Exposed aromatic rings and charged side chains make different demands on a binder: rings favor close nonpolar cover, while charges need water or a polar partner. The site studied here, on isoform 2 of thiosulfate sulfurtransferase/rhodanese-like domain-containing protein 2, has both side by side, and an 80-residue helical minibinder has to accommodate them. Every structure is computed, and each effect on binding is a judgment from a prediction of the interface, not a measurement.

The target, possibly a single domain of the protein: MDLCLADSSVSAPAPHRQGIHLSPGEFHKEVEKFLSQANQEQSDTILLDCRNFYESKIGRFQGCLAPDIRKFSYFPSYVDKNLELFREKRVLMYCTGGIRCERGSAYLKAKGVCKEVFQLKGGIHKYLEEFPDGFYKGKLFVFDERYALSYNSDVVSGRSAQAQSPN

The starting binder: PSPEEKYEKFRKLLKELLGEEVIKEIGEDKVEKLVEKYKKILKEGKDEDDFSEFHYDIFKIFDKYGLIERFVRFLSALYQ

Co-folded model of the target and the binder:
């Protein structure tokens, strides 16, 4: 079940307009490479959390840039205000289930400033199925408005040995 | 569960997880304003953005007092 259903009333952008989908394994390798760098802030890579800020505060990929947005509809404004952060960068984008990233990656790609835009296929949810002790730390809050009265917030590896808290 | 039961569950969880000292500082009127927002969201909320913005408002209160772990427990208990 796709647990990220934001803005399901609008058709997804055509595949060629979106960032390149990376499988969980491919995304894992890219994050590993990014984290192995001595100075991620000067890296040619940005690991971008496309969720709103509270979601990233309770769990996120190590080293991510987490926009301080209250809701996804503000993501375009965030990009516009911070366009120079993305210039000539390889951007690795993720969200809960991969659906917000389809629109988010297309918006960012259309700005024409990035070197490359990638997105995590299936979102954090699919990543955690394959890499429960990987680079995502903390908890994943999954909200589906169809189930607003029932929700499980413990979708996190059962044997998480958190190697690093957010610095 | 009736609407009133949902609102009382929300109020109770919010107070329990913020704690007496925080409630004293933010005031009961702030708690009731959040309850009213919850009522409105349950009646009128249409999409993830509406709920996300509401959750963000609650998050900021917990975050201000360093209680992020309690915010996670709050969301988990509220939606069970």
């Amino acid at each position: 079940m796709d647990l990220c259903l934001a803005d399901s009333s609008v058709s997804a952008p055509a595949p060629h307009r979106q960032g390149i989908h990376l499988s969980p394994g491919e995304f894992h390798k890219e994050v590993e490479k990014f984290l192995s760098q001595a100075n991620q802030e000067q890296s040619d890579t940005i690991l971008l959390d496309c969720r709103n800020f509270y979601e990233s505060k309770i769990g996120r990929f190590q080293g991510c840039l987490a926009p301080d947005i209250r809701k996804f509809s503000y993501f375009p404004s965030y990009v516009d205000k911070n366009l120079e952060l993305f210039r000539e960068k390889r951007v690795l984008m993720y969200c809960t289930g991969g659906i917000r990233c389809e629109r988010g990656s297309a918006y960012l790609k259309a700005k024409g400033v990035c070197k490359e835009v990638f997105q995590l296929k299936g979102g954090i949810h699919k990543y955690l199925e394959e890499f429960p002790d990987g680079f995502y730390k903390g908890k994943l809050f999954v909200f589906d408005e169809r189930y607003a009265l029932s929700y499980n917030s413990d979708v996190v590896s059962g044997r998480s040995a958190q190697a690093q808290s957010p610095n | 569960p009736s609407p009133e039961e949902k609102y009382e569950k929300f109020r109770k969880l919010l107070k329990e997880l913020l704690g007496e000292e925080v409630i004293k500082e933010i005031g009961e009127d702030k708690v009731e304003k959040l309850v009213e927002k919850y009522k409105k969201i349950l009646k009128e909320g249409k999409d993830e953005d509406d709920f996300s913005e509401f959750h963000y408002d609650i998050f900021k209160i917990f975050d201000k007092y360093g209680l992020i772990e309690r915010f996670v427990r709050f969301l988990s208990a509220l939606y069970q």

At the start, the binder's fourth and fifth helices lay mostly aromatic side chains against the target's Y54, F141 and F143, while binder acids meet the target's R70, K71 and R100. Each mutant is built on and compared with the baseline, the best design so far.

## Mutant 1: positions 48 and 75

E48→L with L75→Q is predicted to be very harmful. In the baseline, binder E48 forms a salt bridge with target R100, and binder L75 rests on target F141. Leucine cannot pair with arginine, and glutamine is polar cover for a ring. The mutant has no reliable placement on the target, so either change could be responsible.

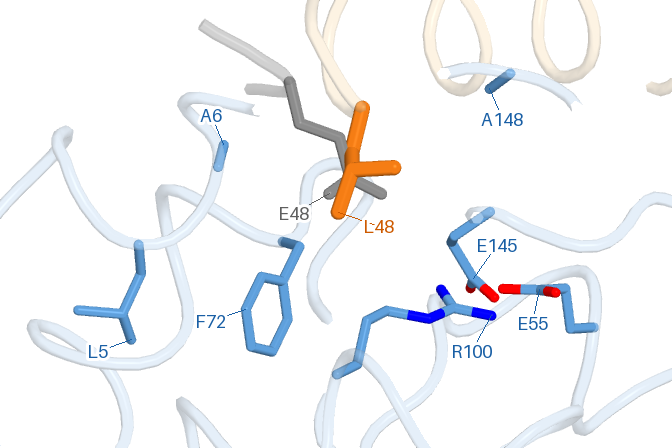
Binder E48→L with target E55, R100 and E145; in close-ups the old side chain is gray, the new one orange and target residues blue. Here and below, any dashes link polar atoms that lie close in one sampled model; the text counts only contacts that most of the models share.

## Mutant 2: positions 42, 47, 48 and 75

Together, L42→I, D47→G, E48→K and L75→Y are predicted to do great harm, and the docking becomes uncertain. Binder L42 and D47 only graze the target in the baseline. Likelier causes are the lysine, which could repel target R100, and the tyrosine, which may be too bulky beside target F141.

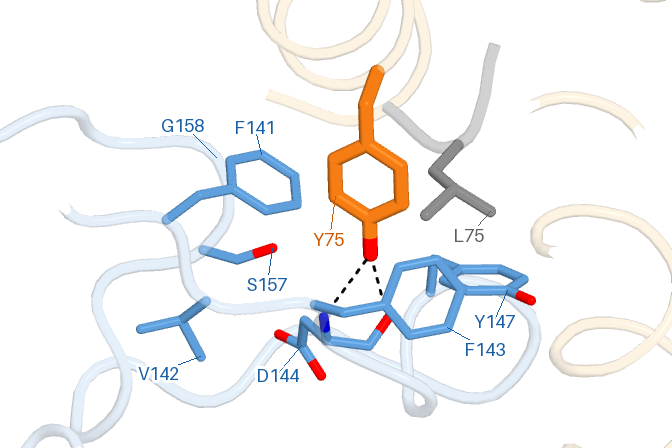
Binder L75→Y with target F141, F143 and Y147.

## Mutant 3: positions 52, 59, 75 and 79

The prediction for S52→F, F59→L, L75→R and Y79→N is strongly harmful, with no dependable pose. Baseline S52 hydrogen-bonds to target N52 and the backbone of target R70, which phenylalanine's side chain cannot do. Binder F59 covers target F53, Y54 and K57, while binder L75 and Y79 share target F141. Shrinking the first and making the others charged or polar plausibly undermines that packing.

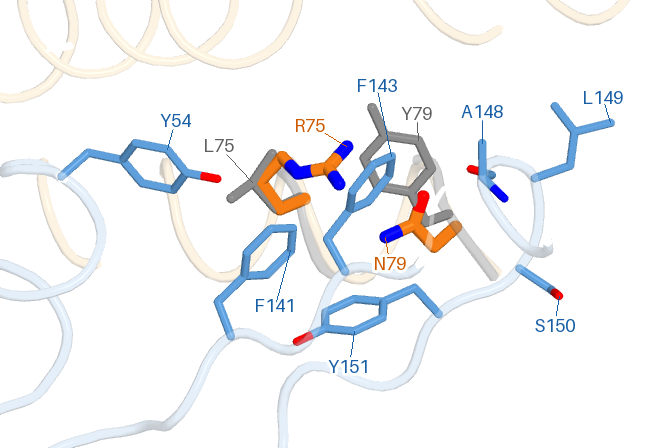
Binder Y79→N and L75→R, laid onto the baseline pose, with target F141, F143 and Y151.

## Mutant 4: positions 46 and 49

K46→R and D49→L are predicted to be harmful. Binder position 46 has no lasting target contact with either residue. Binder D49, however, hydrogen-bonds to target S73 and the backbone of target F72 and S73. Leucine loses these bonds and the binder shifts, suggesting that the aspartate is an anchor.

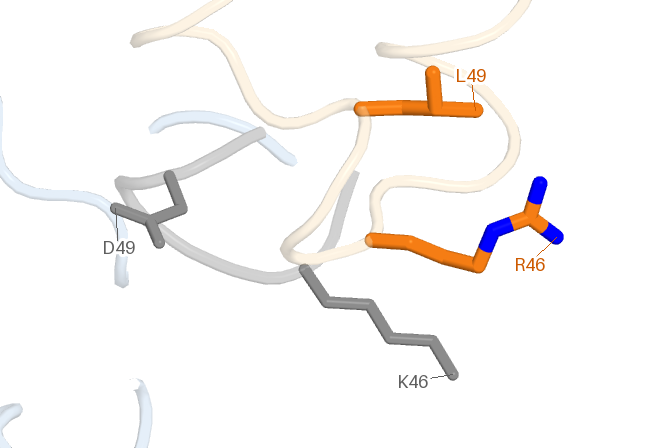
Binder D49→L and K46→R, with the old binder laid onto the new pose and no target residue near enough to draw.

## Mutant 5: positions 1, 68 and 76

Combining P1→M, I68→F and S76→P is predicted to be helpful, and this becomes the baseline. Binder I68 only brushes target K57, whereas phenylalanine packs against both K57 and I58 of the target. Binder D63 also gains a salt bridge to target K57, and binder L75 reaches target Y54. With M1 and P76 making little or no contact, the larger ring is the likeliest contributor, though it is not tested alone.

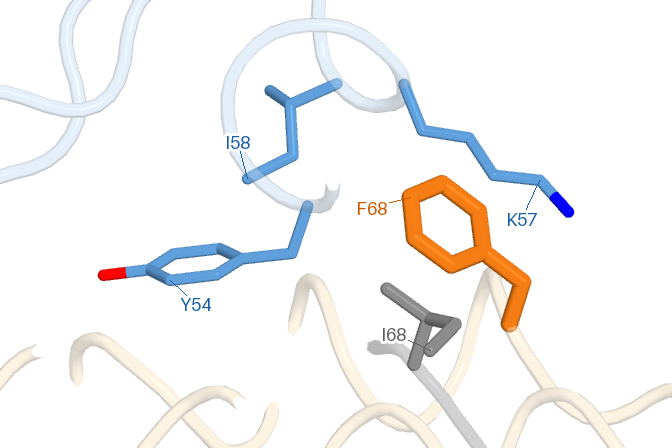
Binder I68→F with target Y54, K57 and I58.

## Mutant 6: positions 43, 48, 53 and 75

K43→G, E48→S, E53→M and L75→I add up to a very harmful prediction, with no trustworthy placement. Methionine cannot keep binder E53's salt bridges to target R70 and K71, nor serine binder E48's bridge to target R100. Isoleucine branches nearer the backbone than leucine and may fit target Y54 and F141 less well. Binder K43 has no regular contact, but glycine could weaken its helix.

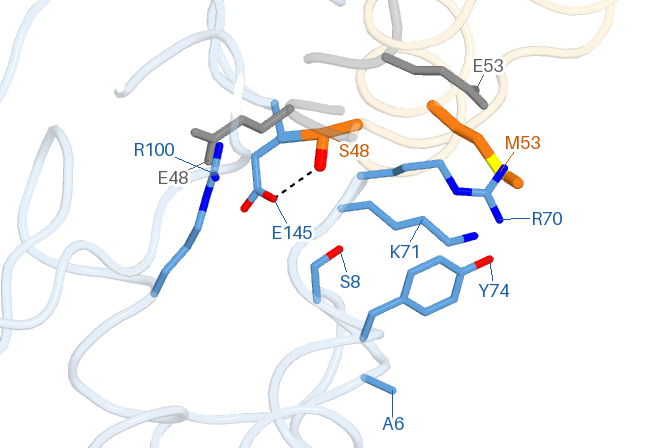
Binder E48→S and E53→M with target R70, K71 and R100.

## Mutant 7: positions 48, 52, 75 and 79

The set E48→D, S52→D, L75→I and Y79→F is predicted to be severely harmful. The binder's position becomes unclear, leaving only its old contacts as clues. A shorter acid may miss target R100, and binder position 52 acquires a charge beside target N52. Binder Y79, lying on target F143, loses its hydroxyl, and binder L75 is again replaced.

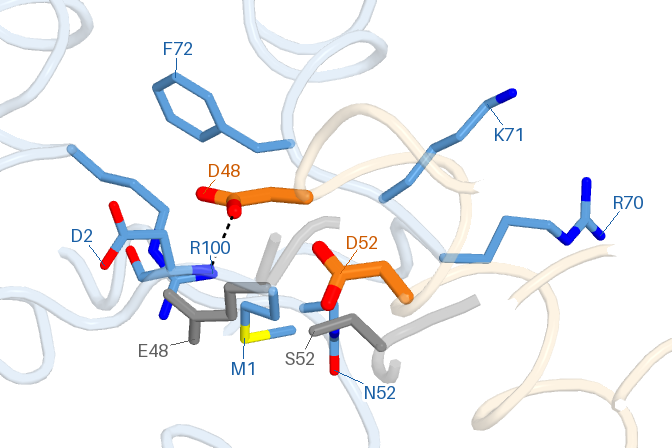
Binder S52→D and E48→D with target N52, R70, K71 and R100.

## Mutant 8: positions 42, 46 and 68

With L42→T, K46→L and F68→K, the predicted effect is very harmful and no convincing pose emerges. Binder L42 and K46 have little or no target contact in the baseline. That points toward position 68, where a ring packed on target K57 and I58 becomes a positive charge that could repel the target's lysine.

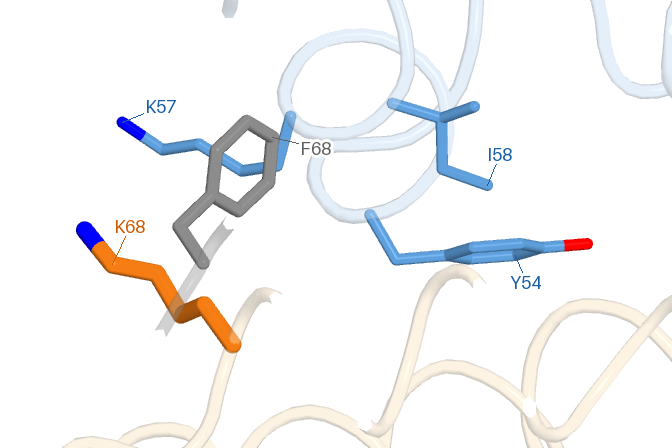
Binder F68→K with target Y54, K57 and I58.

## Mutant 9: positions 48 and 50

E48→A plus D50→E is predicted to be harmless, and the baseline stays. Alanine gives up the salt bridge to target R100, but also removes an acid from beside target E55, so the effects may cancel. Binder position 50 stays clear of the target. Losing that bridge therefore seems insufficient to explain the earlier mutants involving binder E48.

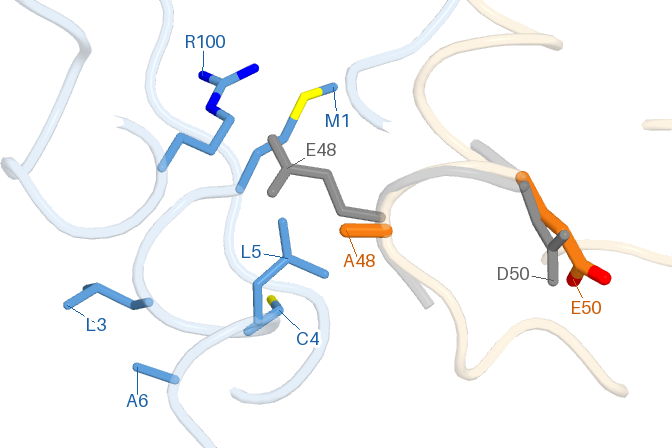
Binder E48→A and D50→E with target L3, C4 and R100.

## Mutant 10: positions 45 and 52

G45→E and S52→G are predicted to help, and both carry forward. Binder position 45 makes no stable contact, and glycine at 52 trades the hydrogen bond to target N52 for light contact with target N52, Y54 and R70. Binder E48 is no longer near target E55, although binder K37 approaches the like charge of target R70. These contacts do not clearly explain the gain.

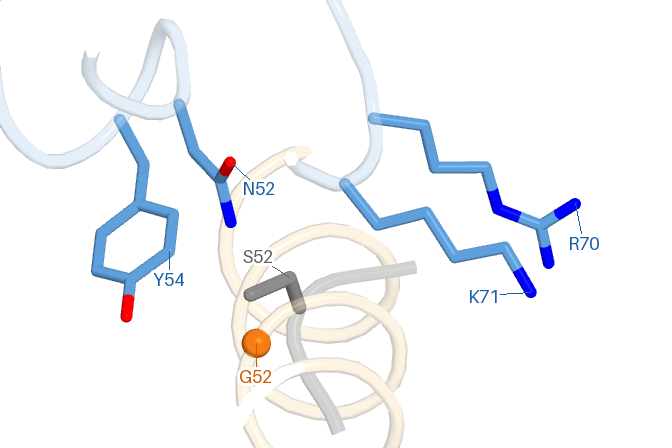
Binder S52→G with target N52, Y54, R70 and K71.

## Mutant 11: positions 49, 51 and 59

D49→E, F51→M and F59→N come out as harmful in the prediction. In a shifted pose, the longer acid still bonds to target S73 but misses the backbone of target F72. Methionine keeps target F143 but loses Y147, and asparagine keeps target Y54 but loses F53 and K57. Thinner packing and a looser anchor may both matter.

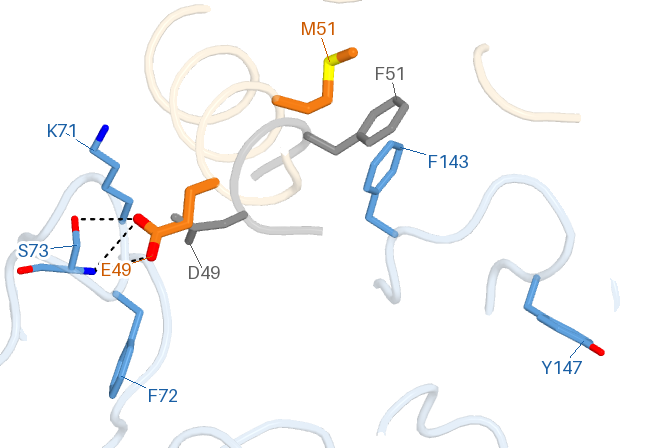
Binder D49→E and F51→M with target F72, S73, F143 and Y147.

## Mutant 12: positions 51, 57, 59 and 71

Making F51→M, D57→E, F59→W and F71→N is predicted to be highly harmful. The binder adopts a different pose, with tryptophan against target Y54, K57, I58 and F141. Meanwhile, binder position 57 loses its salt bridge to target R70, position 71 leaves target Y54, and position 51 only skims target F143. The larger ring apparently cannot compensate, and may itself displace the binder.

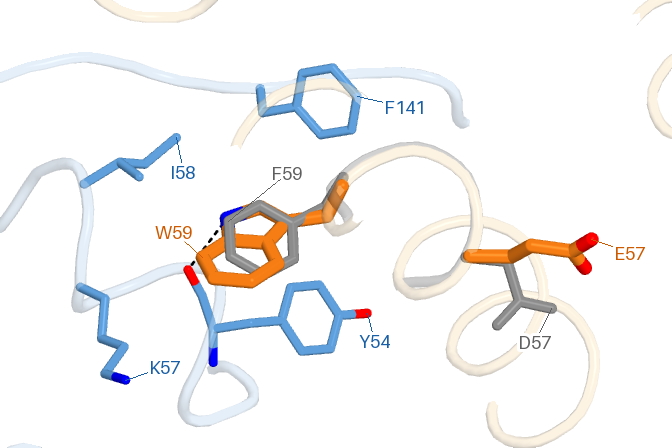
Binder F59→W and D57→E, with the old binder laid onto the new pose, beside target Y54, K57, I58 and F141.

## Mutant 13: positions 49, 51 and 57

For D49→F, F51→L and D57→T, the predicted harm is large. Leucine still packs on target F143, but the binder shifts and positions 49 and 57 disengage. Removing both the hydrogen bonds around target F72 and S73 and a salt bridge to target R70 probably accounts for much of the loss.

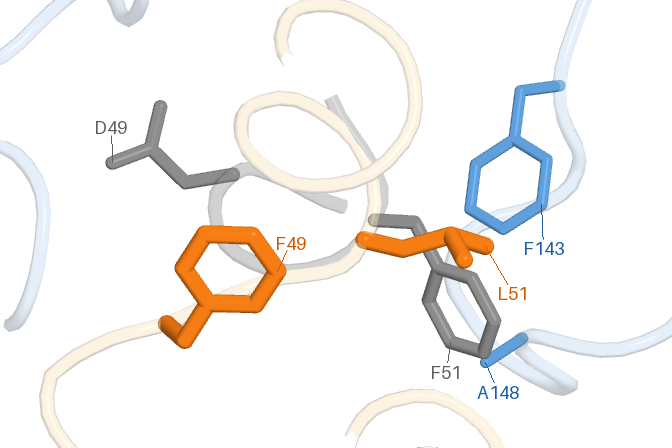
Binder D49→F and F51→L, with the old binder laid onto the new pose, beside target F143 and A148.

## Mutant 14: positions 42, 51, 53 and 76

L42→P, F51→Y, E53→D and P76→V are predicted to be very harmful. Binder positions 42 and 51 both lose target Y147, and proline may distort the binder's third helix. The shorter acid at 53 keeps its salt bridge to target R70 but not to K71, while valine at 76 misses target L149 and Y151. The pose shifts, and no single cause stands out.

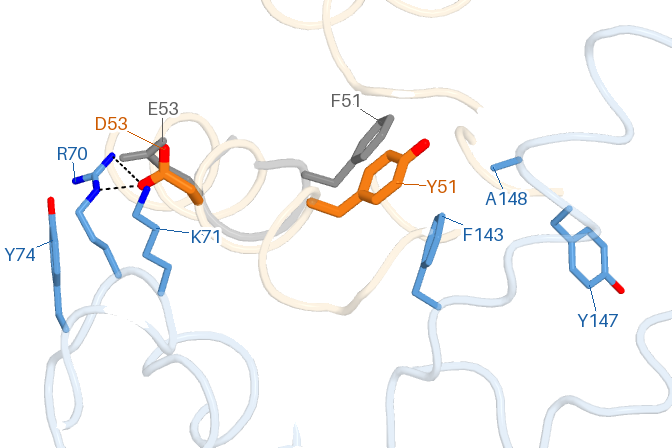
Binder E53→D and F51→Y with target R70, K71, F143 and Y147.

## Mutant 15: positions 3, 17, 41 and 43

The combination of P3→Y, L17→M, I41→L and K43→E is predicted to be helpful and becomes the baseline. None of the old residues touches the target consistently, and of the new ones only Y3 and L41 graze it, at target L149. The pose shifts, and binder Y56 stops packing on target Y54. The contacts leave the gain unexplained; it may arise within the binder's own fold.

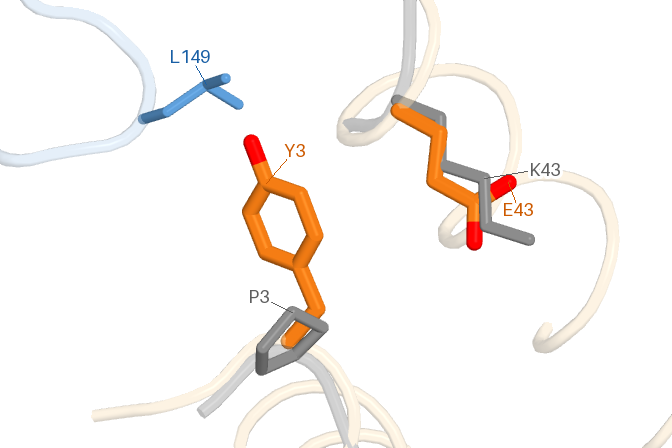
Binder P3→Y and K43→E, with the old binder laid onto the new pose, beside target L149.

## Mutant 16: positions 30 and 50

K30→V with D50→E is predicted to be harmless, leaving the baseline in place. Binder position 30 has no persistent target contact, and either acid at 50 just brushes target K71, consistent with tolerant positions outside the main interface.

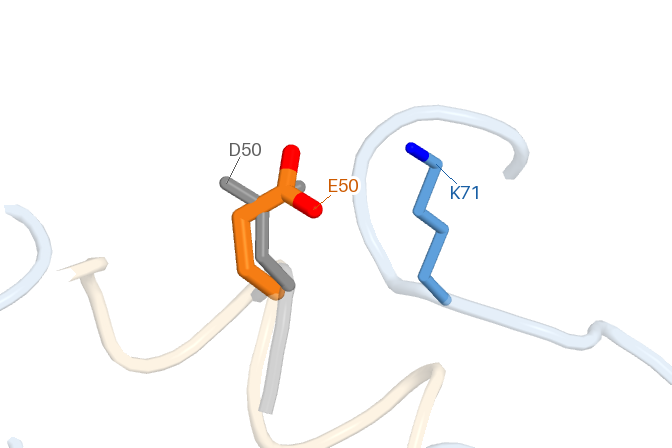
Binder D50→E with target K71.

## Mutant 17: positions 3, 55, 59 and 75

Y3→L, H55→M, F59→I and L75→V are predicted to be strongly harmful. Binder H55 hydrogen-bonds to target Y54 and packs on target Y54, F141 and F143; methionine retains only F143 of these. Isoleucine at 59 loses target F53 and K57, valine at 75 loses target Y54, and leucine at 3 no longer grazes target L149. As the pose shifts, binder F71 also leaves target Y54, so uncovering that ring is a plausible cause.

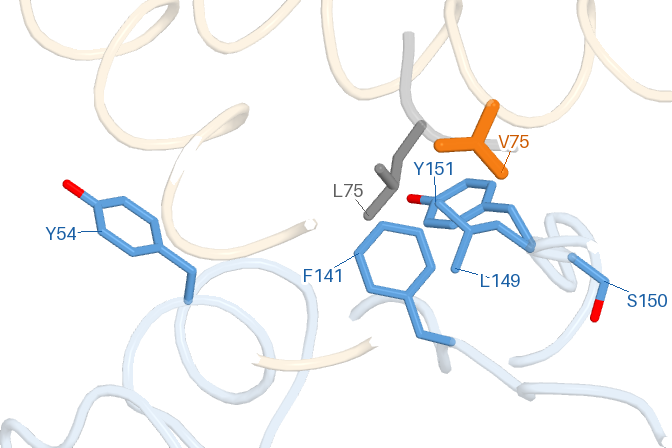
Binder L75→V with target Y54, F141 and L149.

## What the target wants

The best design is mutant 15, which also carries the changes from mutants 5 and 10. Its modelled interface is confident and is predicted to be far better than the starting one.

Its sequence: MSYEEKYEKFRKLLKEMLGEEVIKEIGEDKVEKLVEKYKKLLEEEKDEDDFGEFHYDIFKIFDKYGLFERFVRFLPALYQ

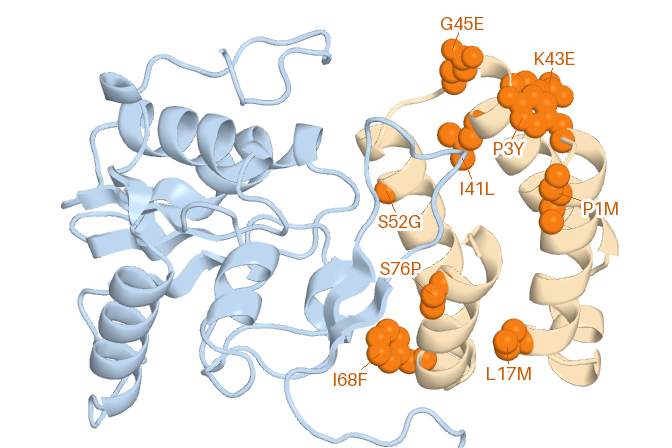
The final complex, with the target pale blue, the binder pale orange and side chains that differ from the start as orange spheres.

The predictions favor broad cover of the target's rings: binder H55, F59, F71 and L75 around target Y54, and binder F51, H55, L75 and Y79 over target F141 and F143. Histidine suits position 55 by both packing and hydrogen bonding, and phenylalanine at 68 extends the cover to target K57 and I58. Every mutant replacing binder F51, F59 or L75 is predicted to be harmful, even with similar side chains, although none isolates those changes.

On the polar side, the predictions favor acids of the right length: binder D49 for target F72 and S73, binder E53 for target R70 and K71, and binder D57 for target R70. Binder D63 pairs with target K57, and binder Y56 hydrogen-bonds to target D68. Binder position 48 tolerates alanine, 50 takes either acid, and 52 does well as glycine. The predictions argue against removing or resizing the acids at 49, 53 and 57, placing a positive charge at 68, or trading the ring-covering residues for smaller or more polar ones.